An aspartate on a strand, with hydrophobic side chains close by, marked the site addressed on the target, a virulence factor secretion apparatus protein from Burkholderiales. Binding was never measured; all structures and outcomes described here were computed predictions.

Target sequence: MDTIILDIPEIKGSNKQQTGRAAERIQIYSFSHGVAMAVTNDPANSKRTSGKAQFHSMTMSKKTDQATPGLYAACAAGKSLGDVKLEIGRTEDGAFRSEMTYTLSDAIVESIQTAGGMGDSSDTFTLDYTRITAFFTQQKGDAQKEGTAAFGWDLVENMACAVSAPPEPQKKAA

Starting 81-residue minibinder: GPAAETPRLSRRERDRFLHRVLRFVRTFPPERRRAVKEKLFARIREAFPDRPEFRDAEIRRFLASGESDEALREFLRRLAQ

Predicted structure:
Amino acid sequence: MDTIILDIPEIKGSNKQQTGRAAERIQIYSFSHGVAMAVTNDPANSKRTSGKAQFHSMTMSKKTDQATPGLYAACAAGKSLGDVKLEIGRTEDGAFRSEMTYTLSDAIVESIQTAGGMGDSSDTFTLDYTRITAFFTQQKGDAQKEGTAAFGWDLVENMACAVSAPPEPQKKAA
Amino acid sequence: GPAAETPRLSRRERDRFLHRVLRFVRTFPPERRRAVKEKLFARIREAFPDRPEFRDAEIRRFLASGESDEALREFLRRLAQ
Repeated sequence: MDTIILDIPEIKGSNKQQTGRAAERIQIYSFSHGVAMAVTNDPANSKRTSGKAQFHSMTMSKKTDQATPGLYAACAAGKSLGDVKLEIGRTEDGAFRSEMTYTLSDAIVESIQTAGGMGDSSDTFTLDYTRITAFFTQQKGDAQKEGTAAFGWDLVENMACAVSAPPEPQKKAA
Repeated sequence: GPAAETPRLSRRERDRFLHRVLRFVRTFPPERRRAVKEKLFARIREAFPDRPEFRDAEIRRFLASGESDEALREFLRRLAQ
């Protein structure tokens, strides 16, 4: 994992050296997410999906920075973040190329904690949501697109949902 | 009938409702939130399985009610019928 960037439209990060709108996104140290299926005790010929998929909140860590007060305020107020995007990828020649994009719908800051000490402070926060999509693009060298994979789930309806490819990256105009 | 048709929820109505549900989930202890969320969404999803317009009507009634926690609990009780 080279670079992890979180885009919350109303909460800007401290990315000072990125160009264009990317300079306003939040850099993430690490994240975790998971889903598990609770299977019923009667599996004979029944659909294995008779139970419910259990989607966890997305947990993230970041350096305490200018996004921190906005995340605290959103958490305290229970504010909707709308669609939030987490992108994992690489920065080459000043251009960020996403390899995995998660999109969370109706996102809300479920919790945030800040820990400080003898070094830099860090935040750990969780996002809850009603829909999640993931879009993976394998990148190999410059012009070679290898493949894509996608996943989308609507938690309210407990069913697969459509996944849109992320927009092509845009570099700052010269 | 000739009664006014009940249109499906608009995007704005759906987003407002789901946001309110997630705010309610947050009032629970952290270790219970996933299970509560799953139960709430299941109740909503399973209500009126052949008549989604009835579910939409109940959601609109809730949105018009001021959206208190008490109103949300009453809404959930009505969906269980």

The binder met the target mainly through helices 1 and 2. All changes were made in the binder, each round starting from the running best.

Round 1 changed R to Q at position 14, D to S at position 15 and L to E at position 18, all in helix 1. R14 had formed a salt bridge with target D154, D15 lay near the like-charged target D106, and L18 rested on target T130 and V156. Predicted binding was much weaker. No reliable complex emerged, plausibly because a charge entered a hydrophobic contact while a salt bridge was removed.

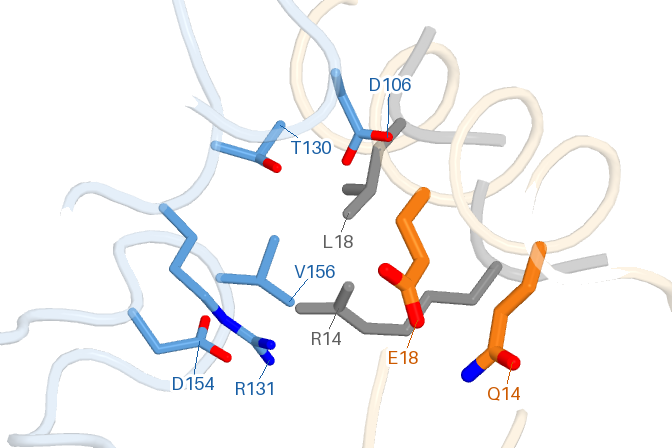
L to E at position 18 and R to Q at position 14 near target T130, D154 and V156, with old side chains gray, new ones orange and target residues blue. Throughout, dashed lines are the polar contacts of just the one model drawn; the text goes by what most predictions agree on, which may be fewer bonds.

Round 2 changed R to Q at position 23, F to Y at position 24 and R to E at position 34. R23 had touched target G78, F24 had no lasting target contact, and R34, in helix 2, lay against target Q54 and H56. The set was predicted to be neutral and was not kept. Q23 hydrogen-bonded to the backbone of target G78, and E34 to target H56 and the S57 backbone. Binder H19 lost its bond to target S80, perhaps offsetting these gains.

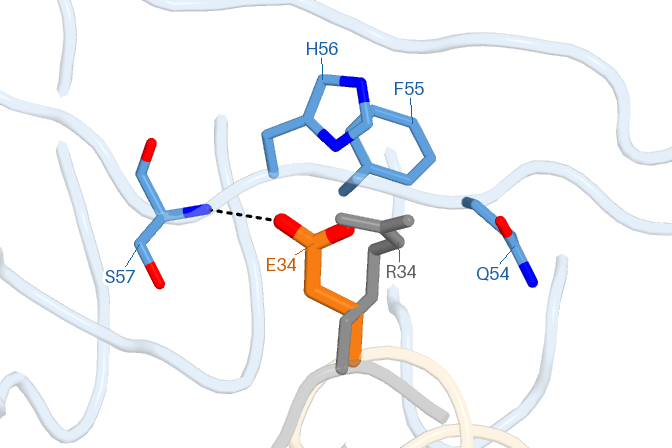
R to E at position 34, beside target Q54, H56 and S57.

Round 3 combined D to S at position 15, E to Q at position 38 and D to E at position 50. D15 had faced target D106, E38 in helix 2 touched target Q54, and loop residue D50 had no steady partner. The variant was superior by the score and became the running best. S15 hydrogen-bonded to target D106 and Q38 to the target A53 backbone, while binder R11 gained a salt bridge with target D83. Relief of acid-acid repulsion may have helped, although no change was isolated.

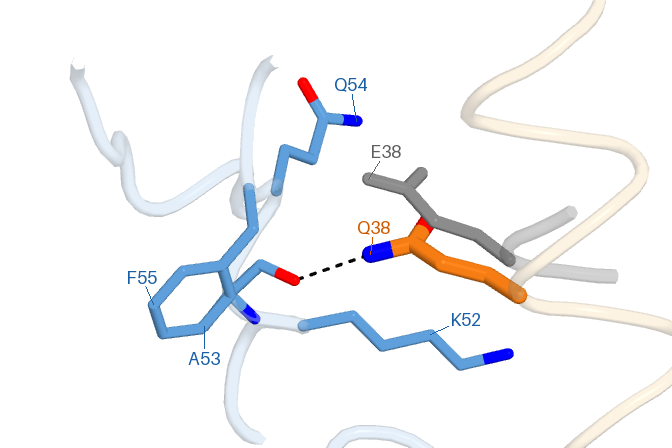
E to Q at position 38, beside target K52, A53 and Q54.

Round 4 changed L to K at position 18, H to V at position 19 and R to W at position 26. L18 had covered target T130 and V156, H19 bonded to the target backbone at G78 and S80, and R26 did so at C75. The design was predicted to bind far more weakly. K18 touched target D106, T130 and V156, V19 met target S80 and I108, and W26 lay across target I108 to E110. Packing apparently could not replace the hydrogen bonds, and binder R14, F41 and R55 also lost contacts.

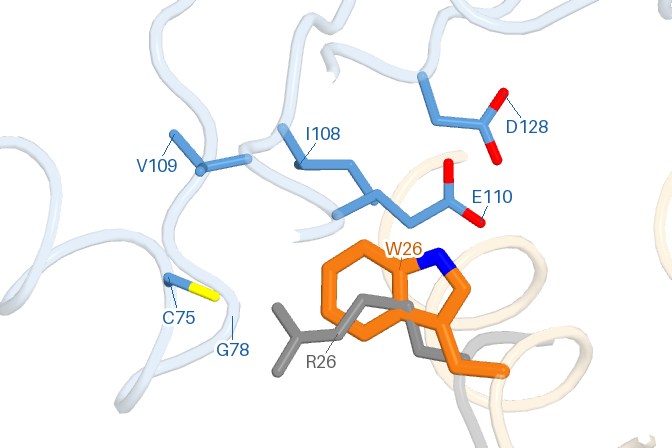
R to W at position 26, near target C75, I108, V109 and E110.

Round 5 introduced L to Q at position 18, R to K at position 23 and Q to R at position 38. The old residues had contacted target T130 and V156, G78, and the A53 backbone, respectively. The combination was predicted to be strongly deleterious. The binder could not be placed reliably, possibly because polar glutamine suited the target valine poorly.

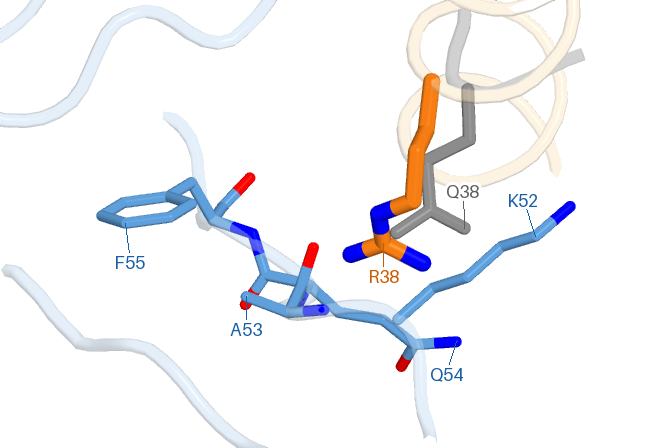
Q to R at position 38, near target K52, A53 and Q54.

Round 6 changed R to T at position 11, K to N at position 37 and F to W at position 41. R11 and K37 had paired with target D83 and D128, while F41 in helix 2 sat on target L155 and V156. A much weaker binder was expected. Its placement was uncertain; two lost charge pairs and a bulkier ring could each have contributed.

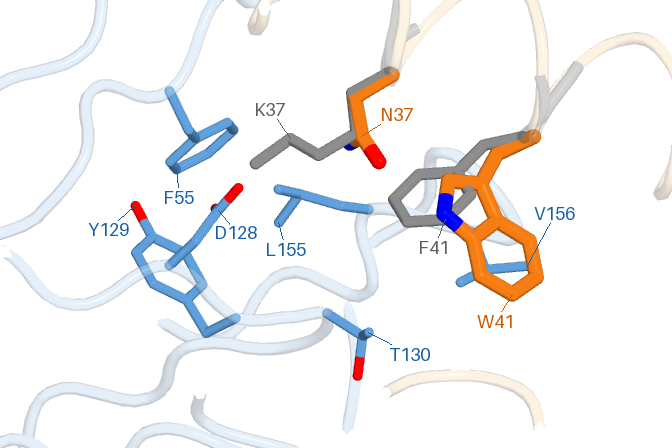
K to N at position 37 and F to W at position 41, with target D128, L155 and V156.

Round 7 brought R to Q at position 14, L to I at position 22 and R to E at position 26. R14 had paired with target D154, L22 nestled among target I108, D128, Y129 and T130, and R26 bonded to the target C75 backbone. By the score, the variant was far inferior. No clear binding mode was found, perhaps because glutamate cannot donate arginine's hydrogen bonds and added negative charge near target E110.

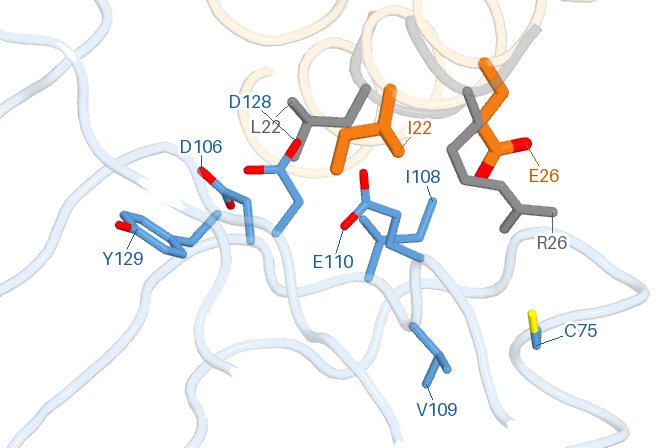
L to I at position 22 and R to E at position 26, with target C75, I108, E110 and D128.

Round 8 changed R to L at position 14, L to M at position 18 and R to E at position 34. R14 had bridged to target D154, L18 touched target T130 and V156, and R34 only grazed target Q54 to H56. Predicted binding was far weaker, with no dependable geometry. Since E34 had been tolerated in round 2, the helix 1 changes were the likelier cause.

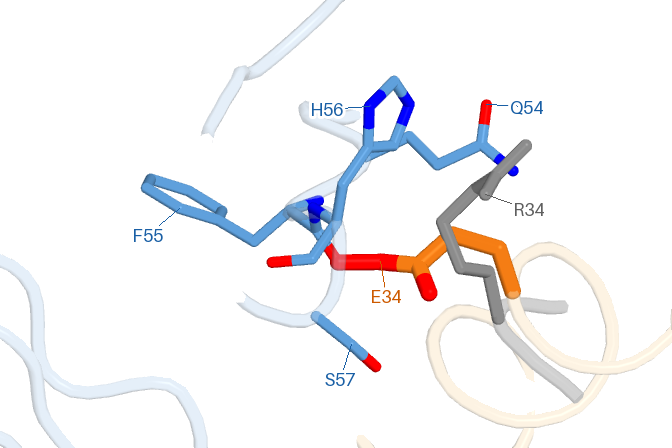
R to E at position 34, with target Q54, F55 and H56.

Round 9 combined L to Y at position 22, Q to M at position 38 and F to L at position 41. L22 had lain against target I108 and D128 to T130, Q38 bonded to target A53, and F41 covered target L155 and V156. These changes were predicted to be highly deleterious. The interface was unresolved; tyrosine may have been too large for its place, or leucine too small.

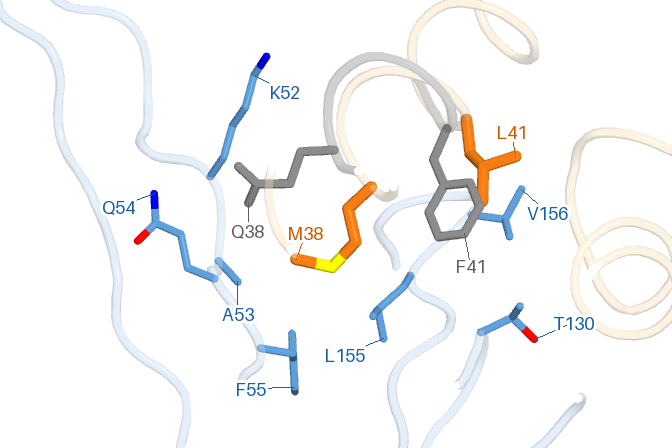
Q to M at position 38 and F to L at position 41, near target A53, L155 and V156.

Round 10 changed L to M at position 22, R to N at position 33 and R to H at position 45. L22 had occupied the patch around target I108; in helix 2, R33 brushed target E110 and R45 bonded to the target V156 backbone. The variant was expected to be a far weaker binder. New contacts could not be assigned, but histidine probably lacked arginine's reach.

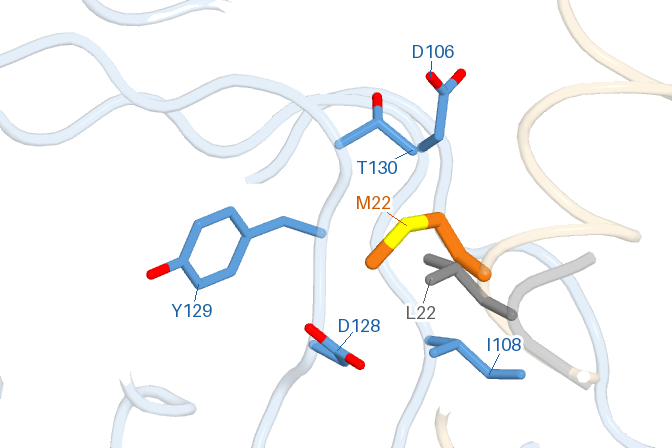
L to M at position 22, among target I108, D128, Y129 and T130.

Round 11 introduced R to H at position 14, S to F at position 15 and F to W at position 41. Their target partners had been D154, D106, and L155 with V156, respectively. The design was markedly inferior by the score. It found no convincing position, possibly because rings displaced two polar interactions and crowded the surface.

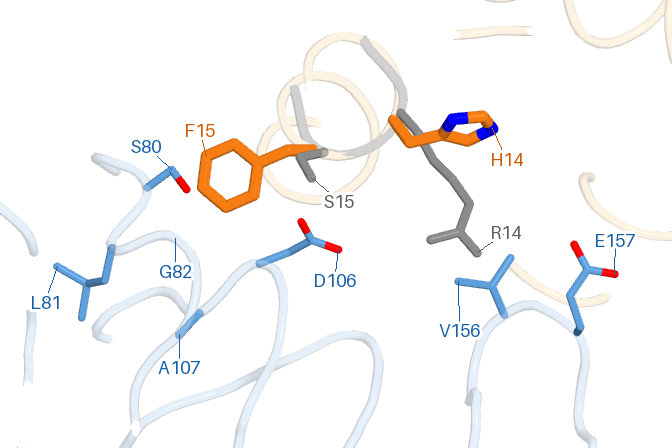
S to F at position 15 and R to H at position 14, near target S80, D106 and V156.

Round 12 changed H to N at position 19, L to I at position 22 and K to R at position 37. H19 had bonded to target G78 and S80, while L22 and K37 converged on target D128. Much weaker binding was predicted, without a trustworthy complex. All three changes were chemically mild, suggesting that exact length and shape mattered somewhere among them.

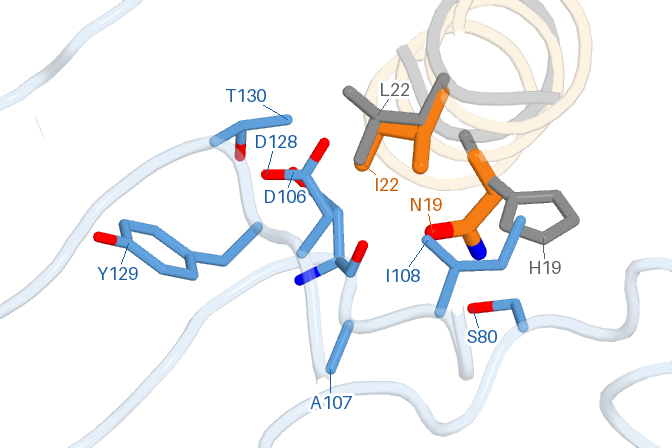
H to N at position 19 and L to I at position 22, with target S80, I108 and D128.

Round 13 brought R to Y at position 11, Q to R at position 38 and R to L at position 45. R11 had paired with target D83, and Q38 and R45 bonded to the target backbone at A53 and V156. The set was predicted to be severely deleterious. Docking was uncertain, but a leucine side chain cannot hydrogen-bond, and R38 may have been repelled by target K52.

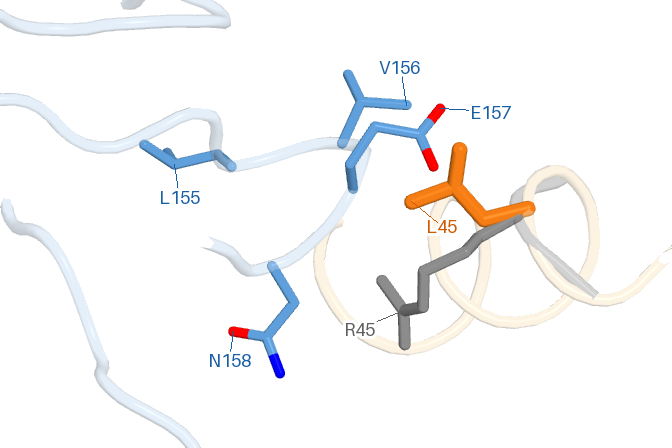
R to L at position 45, beside target V156, E157 and N158.

Round 14 changed L to Y at position 18, L to K at position 22 and R to G at position 34. The leucines had spanned target I108, T130 and V156, and R34 skimmed target Q54 to H56. The variant was predicted to bind much more weakly. No firm arrangement emerged; burying lysine was probably costly, and glycine may have loosened helix 2.

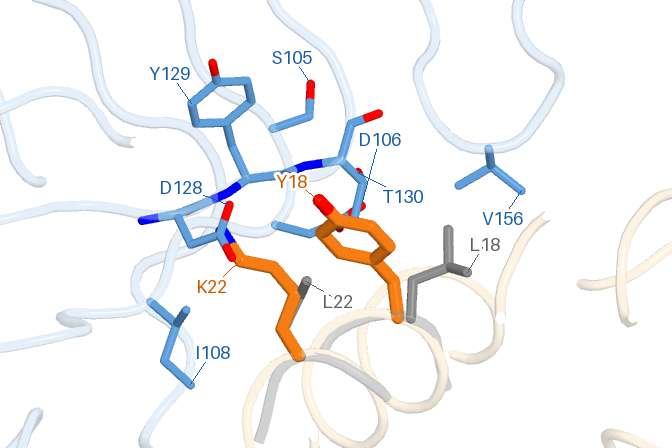
L to K at position 22 and L to Y at position 18, with target I108, T130 and V156.

Round 15 combined L to N at position 22, R to H at position 33 and R to Y at position 45. L22 had sat by target I108, R33 lightly touched target E110, and R45 engaged target V156 to N158. This design was far inferior by the score. Its contacts were indeterminate, although lost hydrophobic packing and a lost backbone bond were plausible causes.

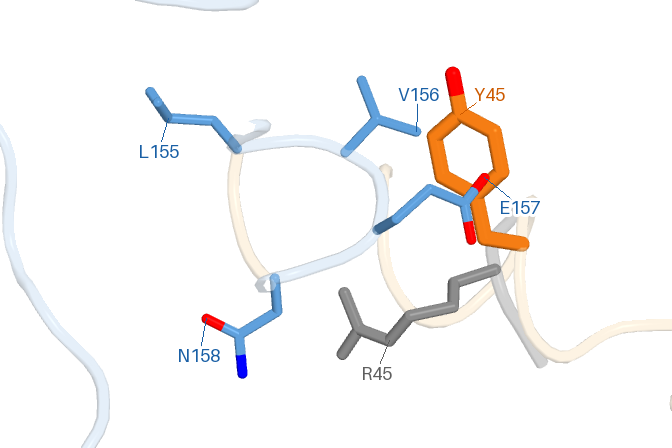
R to Y at position 45, near target V156, E157 and N158.

Round 16 changed R to Q at position 14, R to E at position 23 and R to E at position 34. These arginines had contacted target D154, G78 and, faintly, Q54 to H56. Predicted binding was much weaker, and the complex was ill defined. The sharp shift toward negative charge may have been unsuited to a site rich in acidic residues.

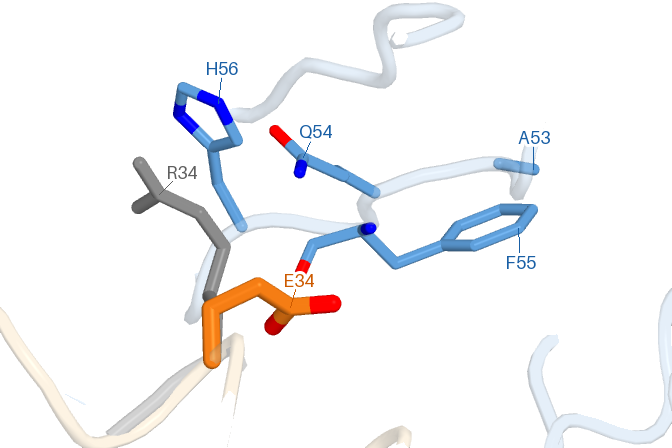
R to E at position 34, near target A53, Q54 and H56.

Round 17 introduced R to L at position 23, F to A at position 62 and L to F at position 72. R23 had touched target G78, whereas F62 in helix 3 and L72 in helix 4 had no persistent target contact. The variant was predicted to bind more tightly and became the running best. L23 still met target G78, and binder R33 and Q38 gained packing against target E110 and K52. The salt bridges of binder R11 and R55 disappeared, as did the contact of binder R26 with target I108. This exchange did not clearly explain the gain; the binder's helices may have repacked.

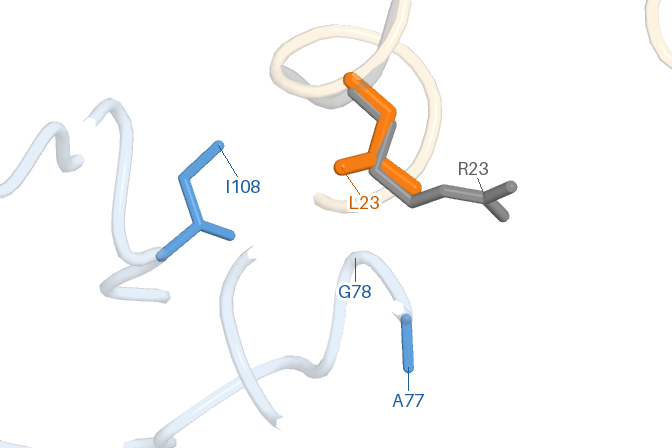
R to L at position 23, beside target A77, G78 and I108.

Round 18 changed L to M at position 23, K to Y at position 37 and F to H at position 41. L23 had touched target G78, K37 engaged target D128 and the Y129 backbone, and F41 covered target L155 and V156. A far weaker binder was expected. No reliable placement resulted, perhaps reflecting the lost salt bridge and a more polar ring on a hydrophobic patch.

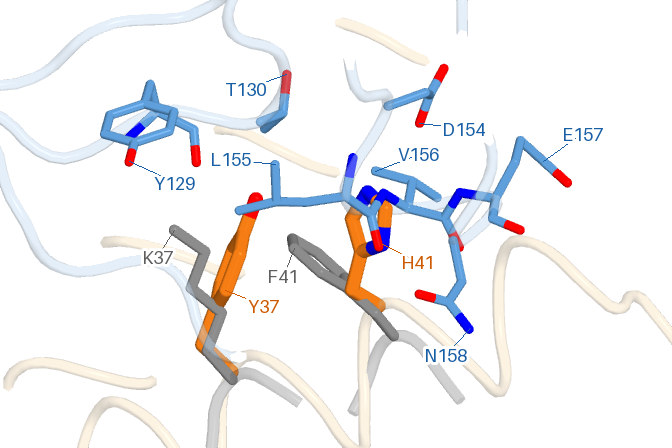
F to H at position 41 and K to Y at position 37, with target Y129, L155 and V156.

The round 17 design was the overall best, far superior to the start by the score, with a confidently predicted interface. It carried S15, Q38 and E50 from round 3, plus L23, A62 and F72.

Final sequence: GPAAETPRLSRRERSRFLHRVLLFVRTFPPERRRAVKQKLFARIREAFPERPEFRDAEIRRALASGESDEAFREFLRRLAQ

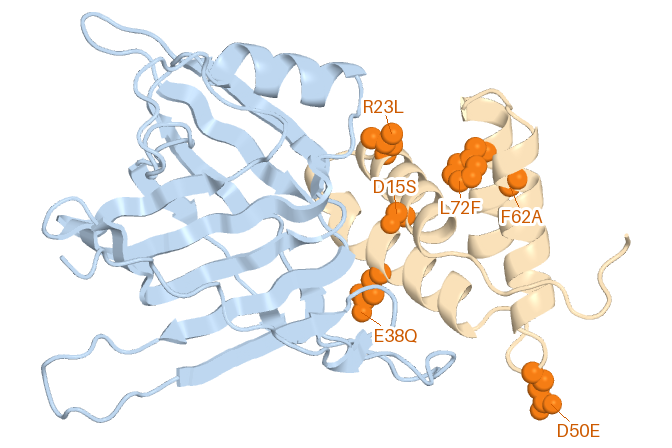
The final complex, with the target pale blue, the binder pale orange and side chains that differ from the start as orange spheres.

Overall, the predictions favored a closely fitted hydrophobic center: binder L18 on target T130 and V156, L22 beside target I108, and F41 on target L155 and V156. Around it they favored positive side chains, with binder R14, R33 and K37 facing target D154, E110 and D128, and hydrogen bonds from binder H19, R26 and R45 to the target backbone. There was more latitude at binder positions 15, 23 and 38, where uncharged residues accompanied the gains, and away from the interface. Because changes came in groups, individual contributions remained inferences. The predictions argued against making the center polar, reshaping it even conservatively, or stripping away the surrounding hydrogen-bond donors and positive charges.